# Substitutions in an antibody against a plant proteinase inhibitor

The target, a proteinase inhibitor from flowering plants (Mesangiospermae): MALINCAGKASWPELLGVQGEVAEATVERENTGVGAVIVLEGSIVDAQFRCDRVRIWVDESGIVTRVPQIG

The starting antibody Fv, numbered sequentially along each chain: VH: EVQLVESGGGLVKPGGSLKLSCAASGFTFSDYNMSWVRQTPEKRLEWVAMIRRDGSRQYYPDSVKGRFTISRDNAKNTLYLQMSSLRSEDTAMYYCARLTKDATLDYWGQGTLVTVSA VL: DIQMTQSPASQSASLGESVTITCLASQTINDYLAWYQQKPGKSPQLLIYAADNLADGVPSRFSGSGSGTKFSFKISSLQAEDFVSYYCQQYKEFPFTFGGGTKLEIK

In silico complex, binder last:
């Protein structure tokens, strides 16, 4: 099984505590090869790894609760 | 070119209601988050509401939460603000504004004036 | 909520001079700071986003700097049309909040 190497910035620790819509914009600007997806904490998501996606986990107020990263 | 045209402002008594509209053209409306921002007679700018591009979430400051409702009709390229329980401190010029893909307010309409007076 | 303290509230200057306007945030906003210009009778226009990026079509005499809690906006070589009002705005989180504004007046 070949290791999948994703291009560009892969993690955004600085986005913790940022509004999800702002984080979405930042992620897509800083890595044009990914799409950001806002996900409410507690949602059930599949376990697939994708190089073209960053899940942005948010609380009920829309504030980022996990470090956004490719996956 | 990008245009945002607000309408529906006017004079209303305290406790009253008013619905503002914002007609959008010159861009794919459904691709953009949208906001209402107001400017008071003292020239302070205050964010009033934001709605996601697909209408799935709305956000409000505490000062208007429960009294104002932002909505959009993407088929008609129109943004709305339903205001109820109006107070004198709601007197302001109300602007429709587009959020960029960088989350800033890059295009603003000309505004519609709301005056709340006894 | 994040409070934005903008200074000065008003500033007099002459054509060709430079001016600097400051915004202080009550907590870090990283670089999520925008600057707007408002001409009399008109709506605000975006000049600068992400603290130091000029919006499309904005003349290079406008510049911004800063990160965290302290931000500056500078106009070099003031022209007649620049004597209007300016506002900063944080967009790190809702509610978005604005500075109180600076009215720039010709001496």
């Amino acid at each position: 099984m070949a290791l999948i190497n994703c291009a560009g910035k892969a993690s955004w620790p600085e986005l913790l505590g940022v509004q999800g819509e702002v984080a979405e914009a930042t992620v897509e600007r800083e890595n044009t090869g990914v799409g950001a997806v806002i996900v409410l904490e507690g949602s059930i998501v599949d376990a697939q790894f994708r190089c073209d996606r960053v899940r942005i986990w948010v609380d009920e107020s829309g504030i980022v609760t996990r470090v956004p990263q490719i996956g | 070119e990008v245009q945002l045209v607000e309408s529906g402002g006017g004079l209303v008594k305290p406790g009253g209601s008013l619905k503002l509209s914002c007609a959008a053209s010159g861009f794919t409306f459904s691709d953009y988050n949208m906001s209402w921002v107001r400017q008071t007679p003292e020239k302070r700018l205050e964010w009033v509401a934001m709605i996601r591009r697909d209408g799935s979430r709305q956000y409000y400051p505490d000062s208007v939460k429960g009294r104002f409702t932002i909505s959009r009709d993407n088929a008609k390229n129109t943004l709305y603000l339903q205001m109820s329980s109006l107070r004198s401190e709601d007197t302001a010029m109300y602007y429709c504004a587009r959020l960029t893909k960088d989350a800033t307010l890059d295009y603003w309409g000309q505004g519609t004036l709301v005056t709340v007076s006894a | 909520d994040i409070q934005m303290t903008q200074s000065p509230a008003s500033q007099s200057a002459s054509l060709g001079e430079s001016v600097t306007i400051t915004c202080l945030a009550s907590q870090t906003i990283n670089d999520y700071l925008a600057w707007y210009q408002q001409k009399p009778g008109k709506s605000p226009q975006l000049l600068i986003y992400a603290a130091d990026n000029l919006a499309d079509g904005v003349p290079s005499r406008f510049s911004g700097s800063g990160s965290g809690t302290k931000f500056s906006f500078k106009i070099s070589s003031l022209q007649a049309e620049d004597f209007v009002s300016y506002y900063c705005q944080q967009y790190k989180e809702f509610p978005f909040t604005f500075g109180g504004g600076t009215k720039l007046e010709i001496k």

All structures and binding changes here are computational predictions, and none has been confirmed by measurement.

1. Q: Should VL E93K be a priority when choosing binders to make?
A: Yes, predicted binding rises. In CDR-L3, the glutamate only grazes target G17, Q19 and I63, whereas lysine packs against I63. Its longer hydrocarbon stem probably helps, as may shedding a negative charge opposite a glutamate-rich surface. This variant becomes the working design.

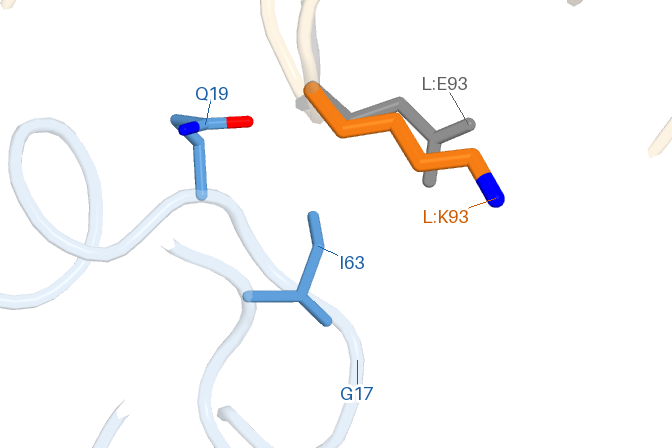
VL E93K near target G17, Q19 and I63, with the old side chain gray, the new one orange and target residues blue. Throughout, dashed lines are the polar contacts of just the one model drawn; the description keeps to bonds found in a majority of the models.

2. Q: Which way, if any, do VH Y59T and VL F94Y move binding?
A: Downward, in the prediction. VH Y59, in CDR-H2, packs on and hydrogen-bonds to target E21; the shorter threonine merely brushes target S61. VL Y94 adds a hydrogen bond to E21, but VH A103 loses target V22 and VL Y32 loses its bond to target T26. The new bond apparently cannot compensate, and the pair is dropped.

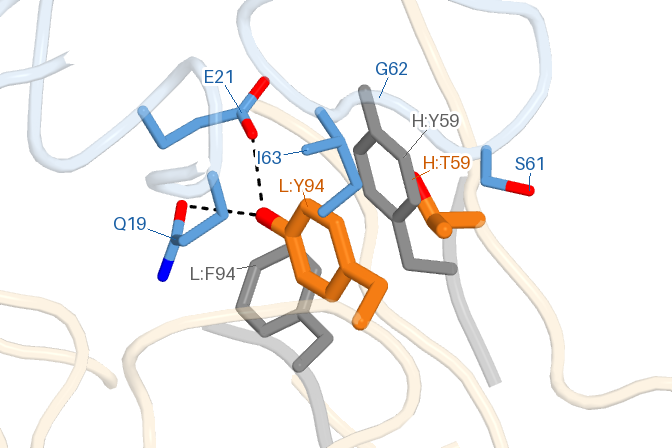
VH Y59T and VL F94Y near target Q19, E21 and S61.

3. Q: How does VH R52I change affinity?
A: It probably lowers it. This CDR-H2 arginine packs on target E21 and forms salt bridges with E21 and E24. Isoleucine has no charge to offer, and it ends up against target G42 in a different pose. That suggests the positive charge helps position the antibody, so arginine stays.

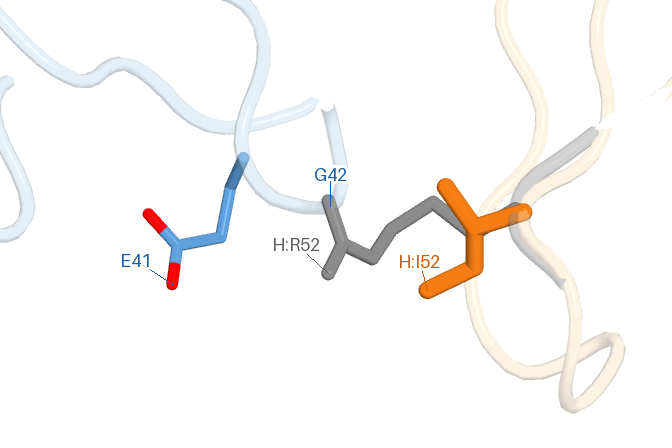
VH R52I near target E41 and G42, with the old binder laid onto the new pose.

4. Q: Is binding gained or reduced with VH Y59G and VL N30H?
A: Sharply reduced, by prediction, and the complex can no longer be modelled reliably. Glycine removes the ring and hydroxyl that engage target E21, while VL N30, in CDR-L1, only skims target E14 and V18. The lost tyrosine is the likelier cause, though the pairing leaves that open. Neither is kept.

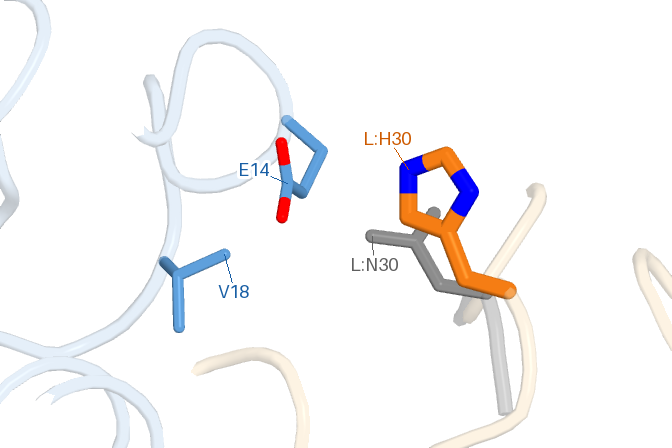
VL N30H near target E14 and V18, with the variant laid onto the earlier design's pose.

5. Q: Does VH R57P improve binding?
A: No, predicted binding is far worse, with no dependable placement on the target. The arginine hydrogen-bonds to the backbone of target E60. Proline cannot donate that bond and may also distort CDR-H2. The working design stands.

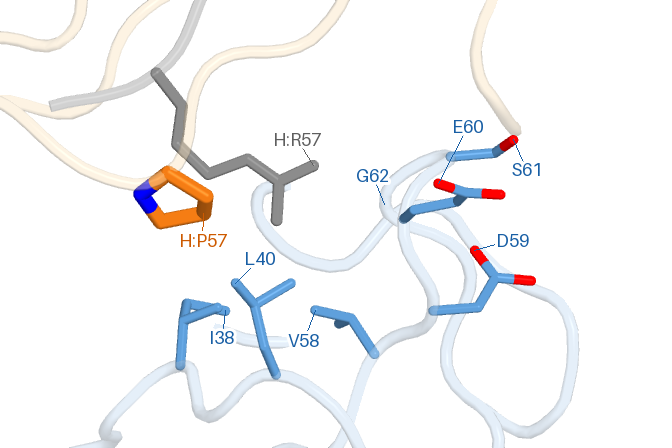
VH R57P beside target I38 and the stretch from V58 to G62.

6. Q: Do VH Y59R and VL Y91H favor or disfavor binding?
A: They are predicted to disfavor it. VH R59 and R57 now form salt bridges with target E21, but VH R52 loses E21, and R57 leaves the target E60 backbone. VL 91 remains on the fringe of target V22. Extra charge seems to displace existing partners of E21, and the variant is set aside.

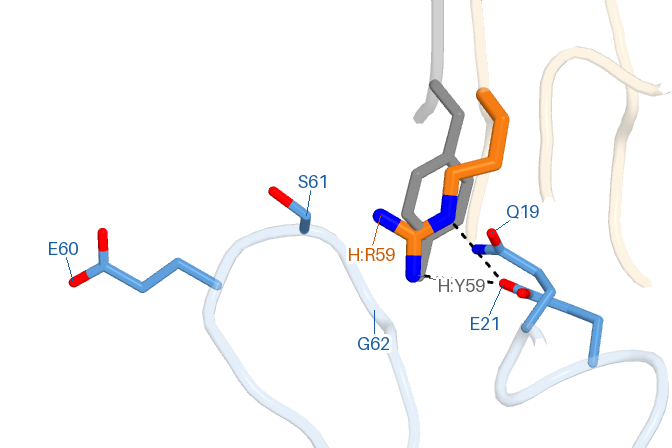
VH Y59R near target Q19, E21 and E60.

7. Q: Should a binder with VH R52K and VH A103M be prioritized?
A: Yes, modelled binding rises. Lysine keeps the packing and salt bridge at target E21. In CDR-H3, methionine extends alanine's contact with target V22 to E21 as well. Salt bridges from VH 52 and R53 to target E24 disappear, while VH K101 pairs with target E28. Fuller packing may explain the gain, though neither substitution is tested alone. Both join the working design.

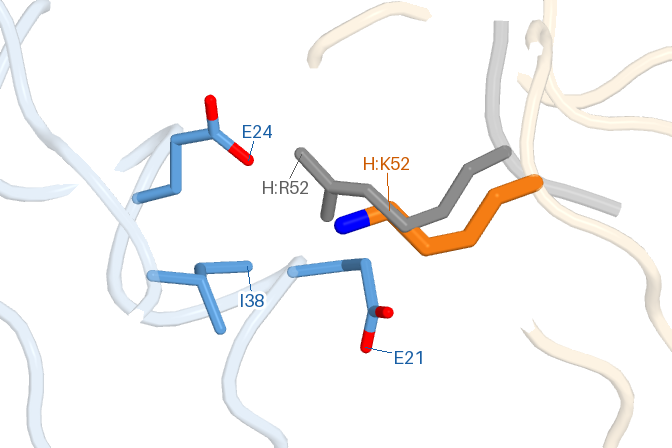
VH R52K near target E21, E24 and I38.

8. Q: In what direction do VH R57K and VH Y59L shift binding?
A: Downward, as computed. Lysine misses the target E60 backbone, and leucine, lacking a hydroxyl, only grazes target Q19 and E21. VH K52 moves its salt bridge from target E21 to E24, and VH K101 loses target E28. Retaining charge and hydrophobicity seems insufficient without the original geometry, so both are discarded.

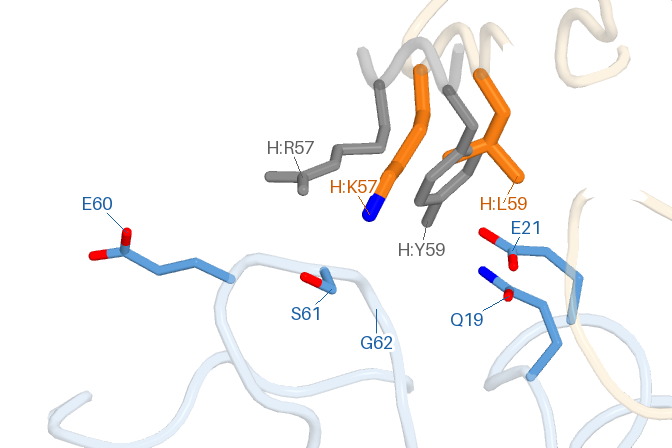
VH R57K and Y59L near target Q19, E21, E60 and G62.

9. Q: What do VH N33F and VL Y32V do to affinity?
A: They probably lower it greatly, and no credible pose emerges. VL Y32, in CDR-L1, covers target V18 and V22 and hydrogen-bonds to T26, a span valine is unlikely to match. In CDR-H1, phenylalanine may crowd target E21, which asparagine only brushes. Either could be responsible, and neither is retained.

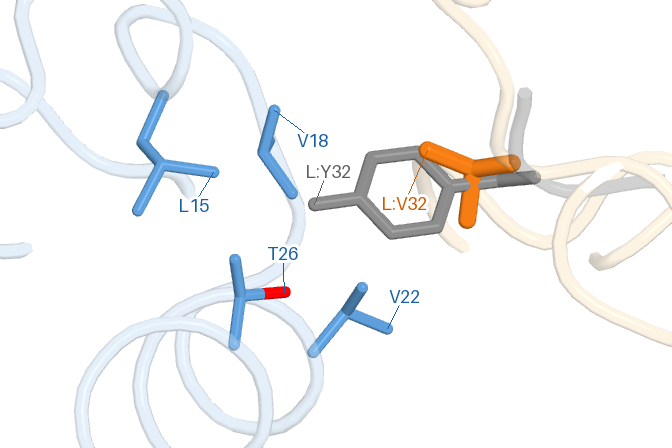
VL Y32V near target L15, V18, V22 and T26.

10. Q: Is binding gained or reduced with VH K52R and VH R57S?
A: Reduced, according to the prediction. Arginine at VH 52 keeps target E21 and recovers the salt bridge to E24, but serine at VH 57 has no lasting contact with the target. The missing bond to the target E60 backbone is a plausible cost. The working design is unchanged.

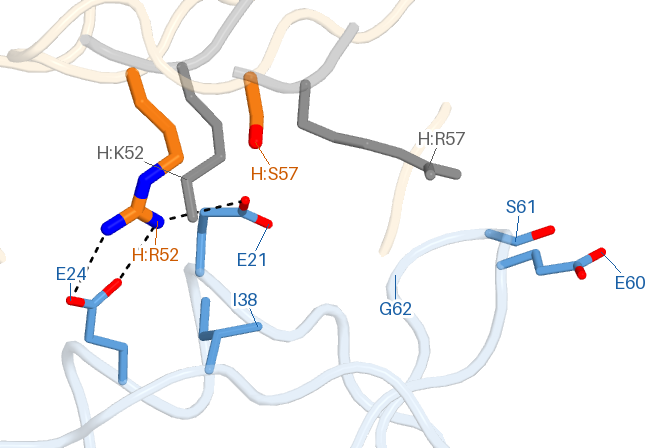
VH K52R and R57S near target E21, E24 and E60.

11. Q: Does VH K52D improve binding?
A: No, it makes predicted binding much worse and leaves the pose uncertain. Aspartate puts a negative charge where lysine pairs with target E21, presumably turning attraction into repulsion. Together with the isoleucine variant, this argues for a positive charge here, and lysine stays.

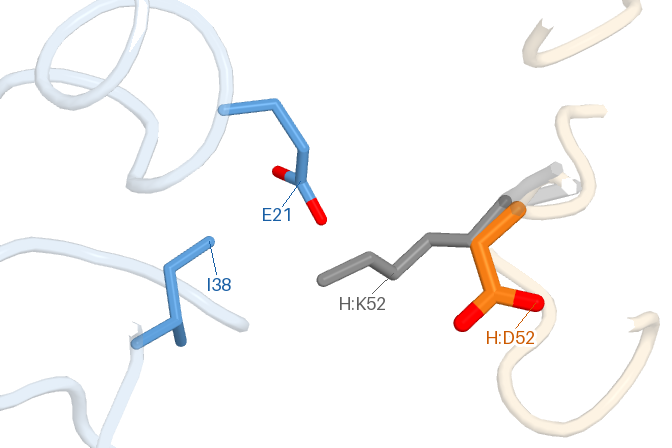
VH K52D near target E21 and I38, with the variant laid onto the earlier design's pose.

12. Q: Do VH D102P and VL Y91D help or hinder binding?
A: They hinder it severely in the prediction, which finds no reliable complex. Proline removes the CDR-H3 salt bridge to target R29 and constrains the loop. Aspartate replaces a ring at the edge of hydrophobic target V22 with a charge. Both are plausible liabilities, and both are dropped.

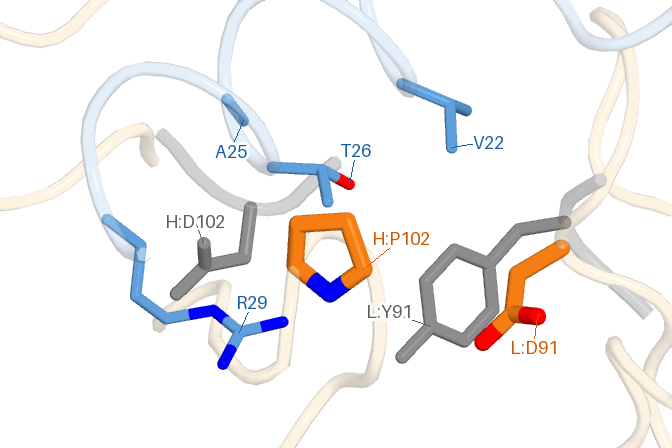
VH D102P and VL Y91D near target V22, A25, T26 and R29.

13. Q: Do VH D102M and VH M103V deserve priority?
A: No, expected binding falls. VH M102 rests against target R29 but cannot pair with its charge. The shorter VH V103 keeps target V22 and loses E21. VH K52 gains a salt bridge to target E24, apparently too little to offset these losses, so the pair is not adopted.

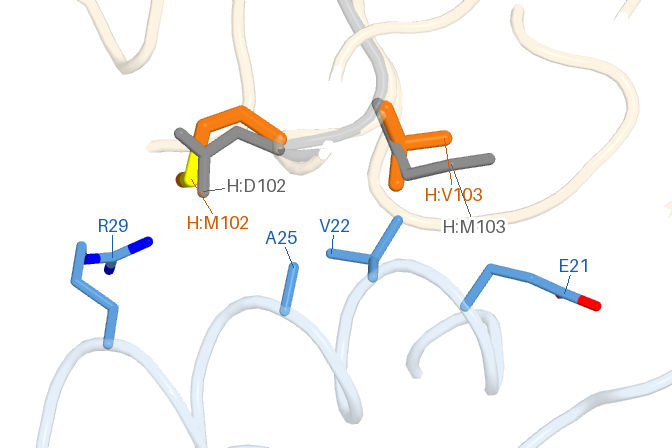
VH D102M and M103V near target E21, V22, A25 and R29.

14. Q: Which way do VH T104V and VL Y32F move binding?
A: Upward, in the model. VL F32 gives up the hydrogen bond to target T26 but packs on L15 as well as V18 and V22, a greasy patch that should suit a plain ring. Neither residue at VH 104 holds a target contact, so any contribution there is probably indirect. Credit cannot be divided, and both are carried forward.

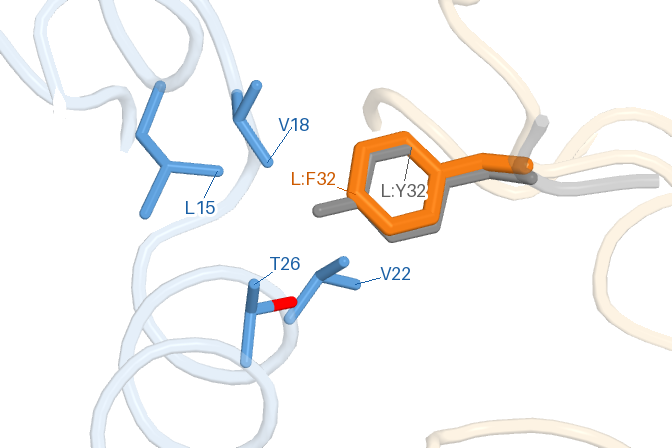
VL Y32F near target L15, V18, V22 and T26.

15. Q: How do VL Y91N and VL F96P change affinity?
A: They probably lower it steeply, and no trustworthy pose remains. Both remove CDR-L3 rings: VL Y91 skims target V22, and VL F96 packs on target Q19. These rings may also support the loop's shape, which proline could disturb further. Both stay as they were.

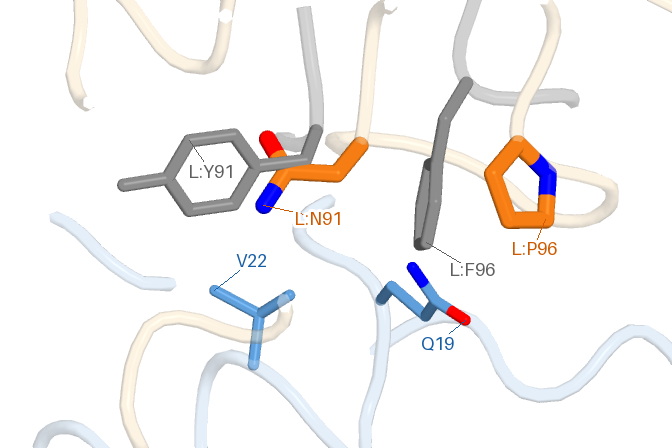
VL Y91N and F96P near target Q19 and V22.

16. Q: Is binding gained or reduced with VL F96N alone?
A: Greatly reduced, by prediction. Asparagine swaps packing on target Q19 for a hydrogen bond to it. VL F32 loses target L15, while VH M50 and Y59 gain packing elsewhere. These contacts hardly explain so large a drop; the ring may brace the junction between VH and VL. Phenylalanine stays.

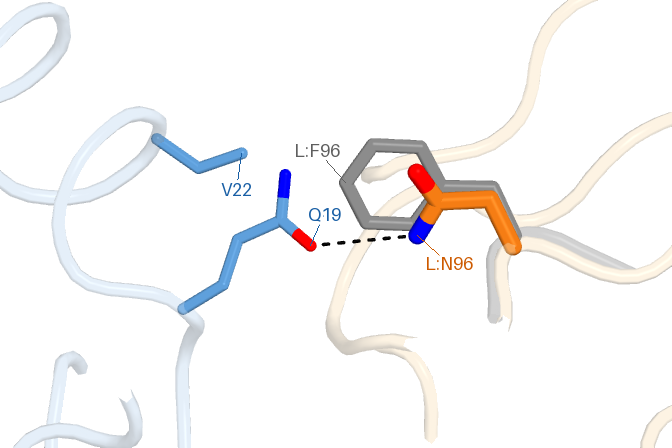
VL F96N near target Q19 and V22.

17. Q: Does VL K92I improve binding?
A: Yes, predicted binding improves. Like lysine, isoleucine at this CDR-L3 position packs on target V18 and keeps a backbone-to-backbone hydrogen bond with target Q19. VL F32 loses target L15, so the contacts do not account for the gain. A branched hydrophobic side chain may simply suit V18 better. The substitution is kept.

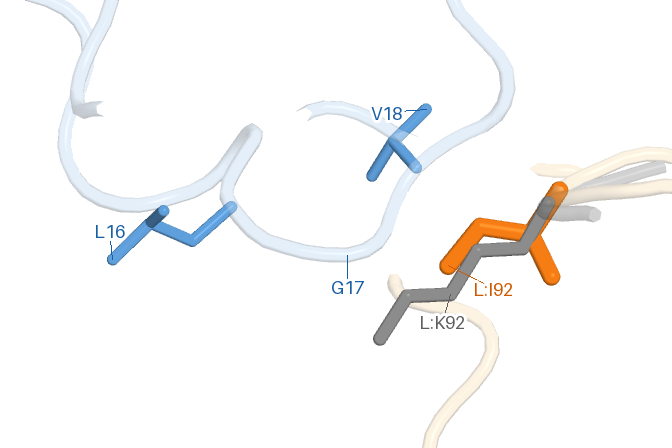
VL K92I near target L16, G17 and V18.

The best design overall carries VH R52K, A103M and T104V with VL Y32F, K92I and E93K. It has a confidently modelled interface and is predicted to bind far better than the starting antibody.

Its sequence: VH: EVQLVESGGGLVKPGGSLKLSCAASGFTFSDYNMSWVRQTPEKRLEWVAMIKRDGSRQYYPDSVKGRFTISRDNAKNTLYLQMSSLRSEDTAMYYCARLTKDMVLDYWGQGTLVTVSA VL: DIQMTQSPASQSASLGESVTITCLASQTINDFLAWYQQKPGKSPQLLIYAADNLADGVPSRFSGSGSGTKFSFKISSLQAEDFVSYYCQQYIKFPFTFGGGTKLEIK

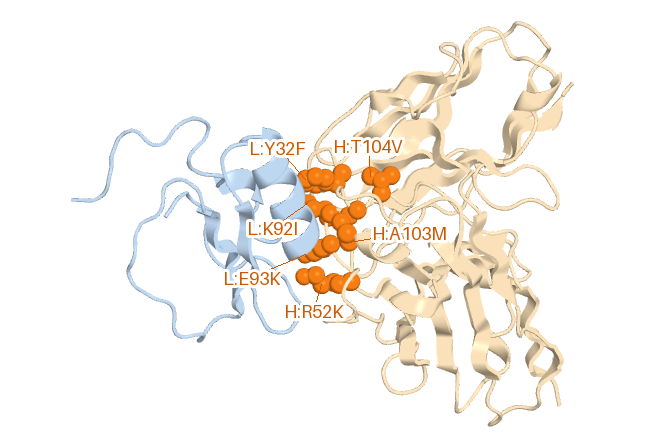
The whole final complex, with the target pale blue, the binder pale orange and side chains that differ from the start as orange spheres.

## What this target wants from a binder

Around target E21, the predictions favor a positive charge at VH 52, tyrosine at VH 59 and a long hydrophobic side chain at VH 103 that also covers target V22. Nearby, they favor arginine at VH 57 for the target E60 backbone. Further along the helix, VH K101 and D102 complement target E28 and R29.

On the light chain, the predictions favor mostly packing: a ring at VL 32 against target V22, isoleucine at VL 92 against V18, and lysine at VL 93 against Q19 and I63. The backbones of VL 92 and F94 hydrogen-bond to target Q19, and VL F96 is worth preserving despite its modest contact.

The predictions argue against a neutral or acidic residue at VH 52, proline at VH 57 and a small polar residue at VL 96. With less certainty, since these changes come only in pairs, they also discourage replacing VH Y59, VH D102 or VL Y91. A new hydrogen bond or salt bridge often fails to pay when it costs existing packing.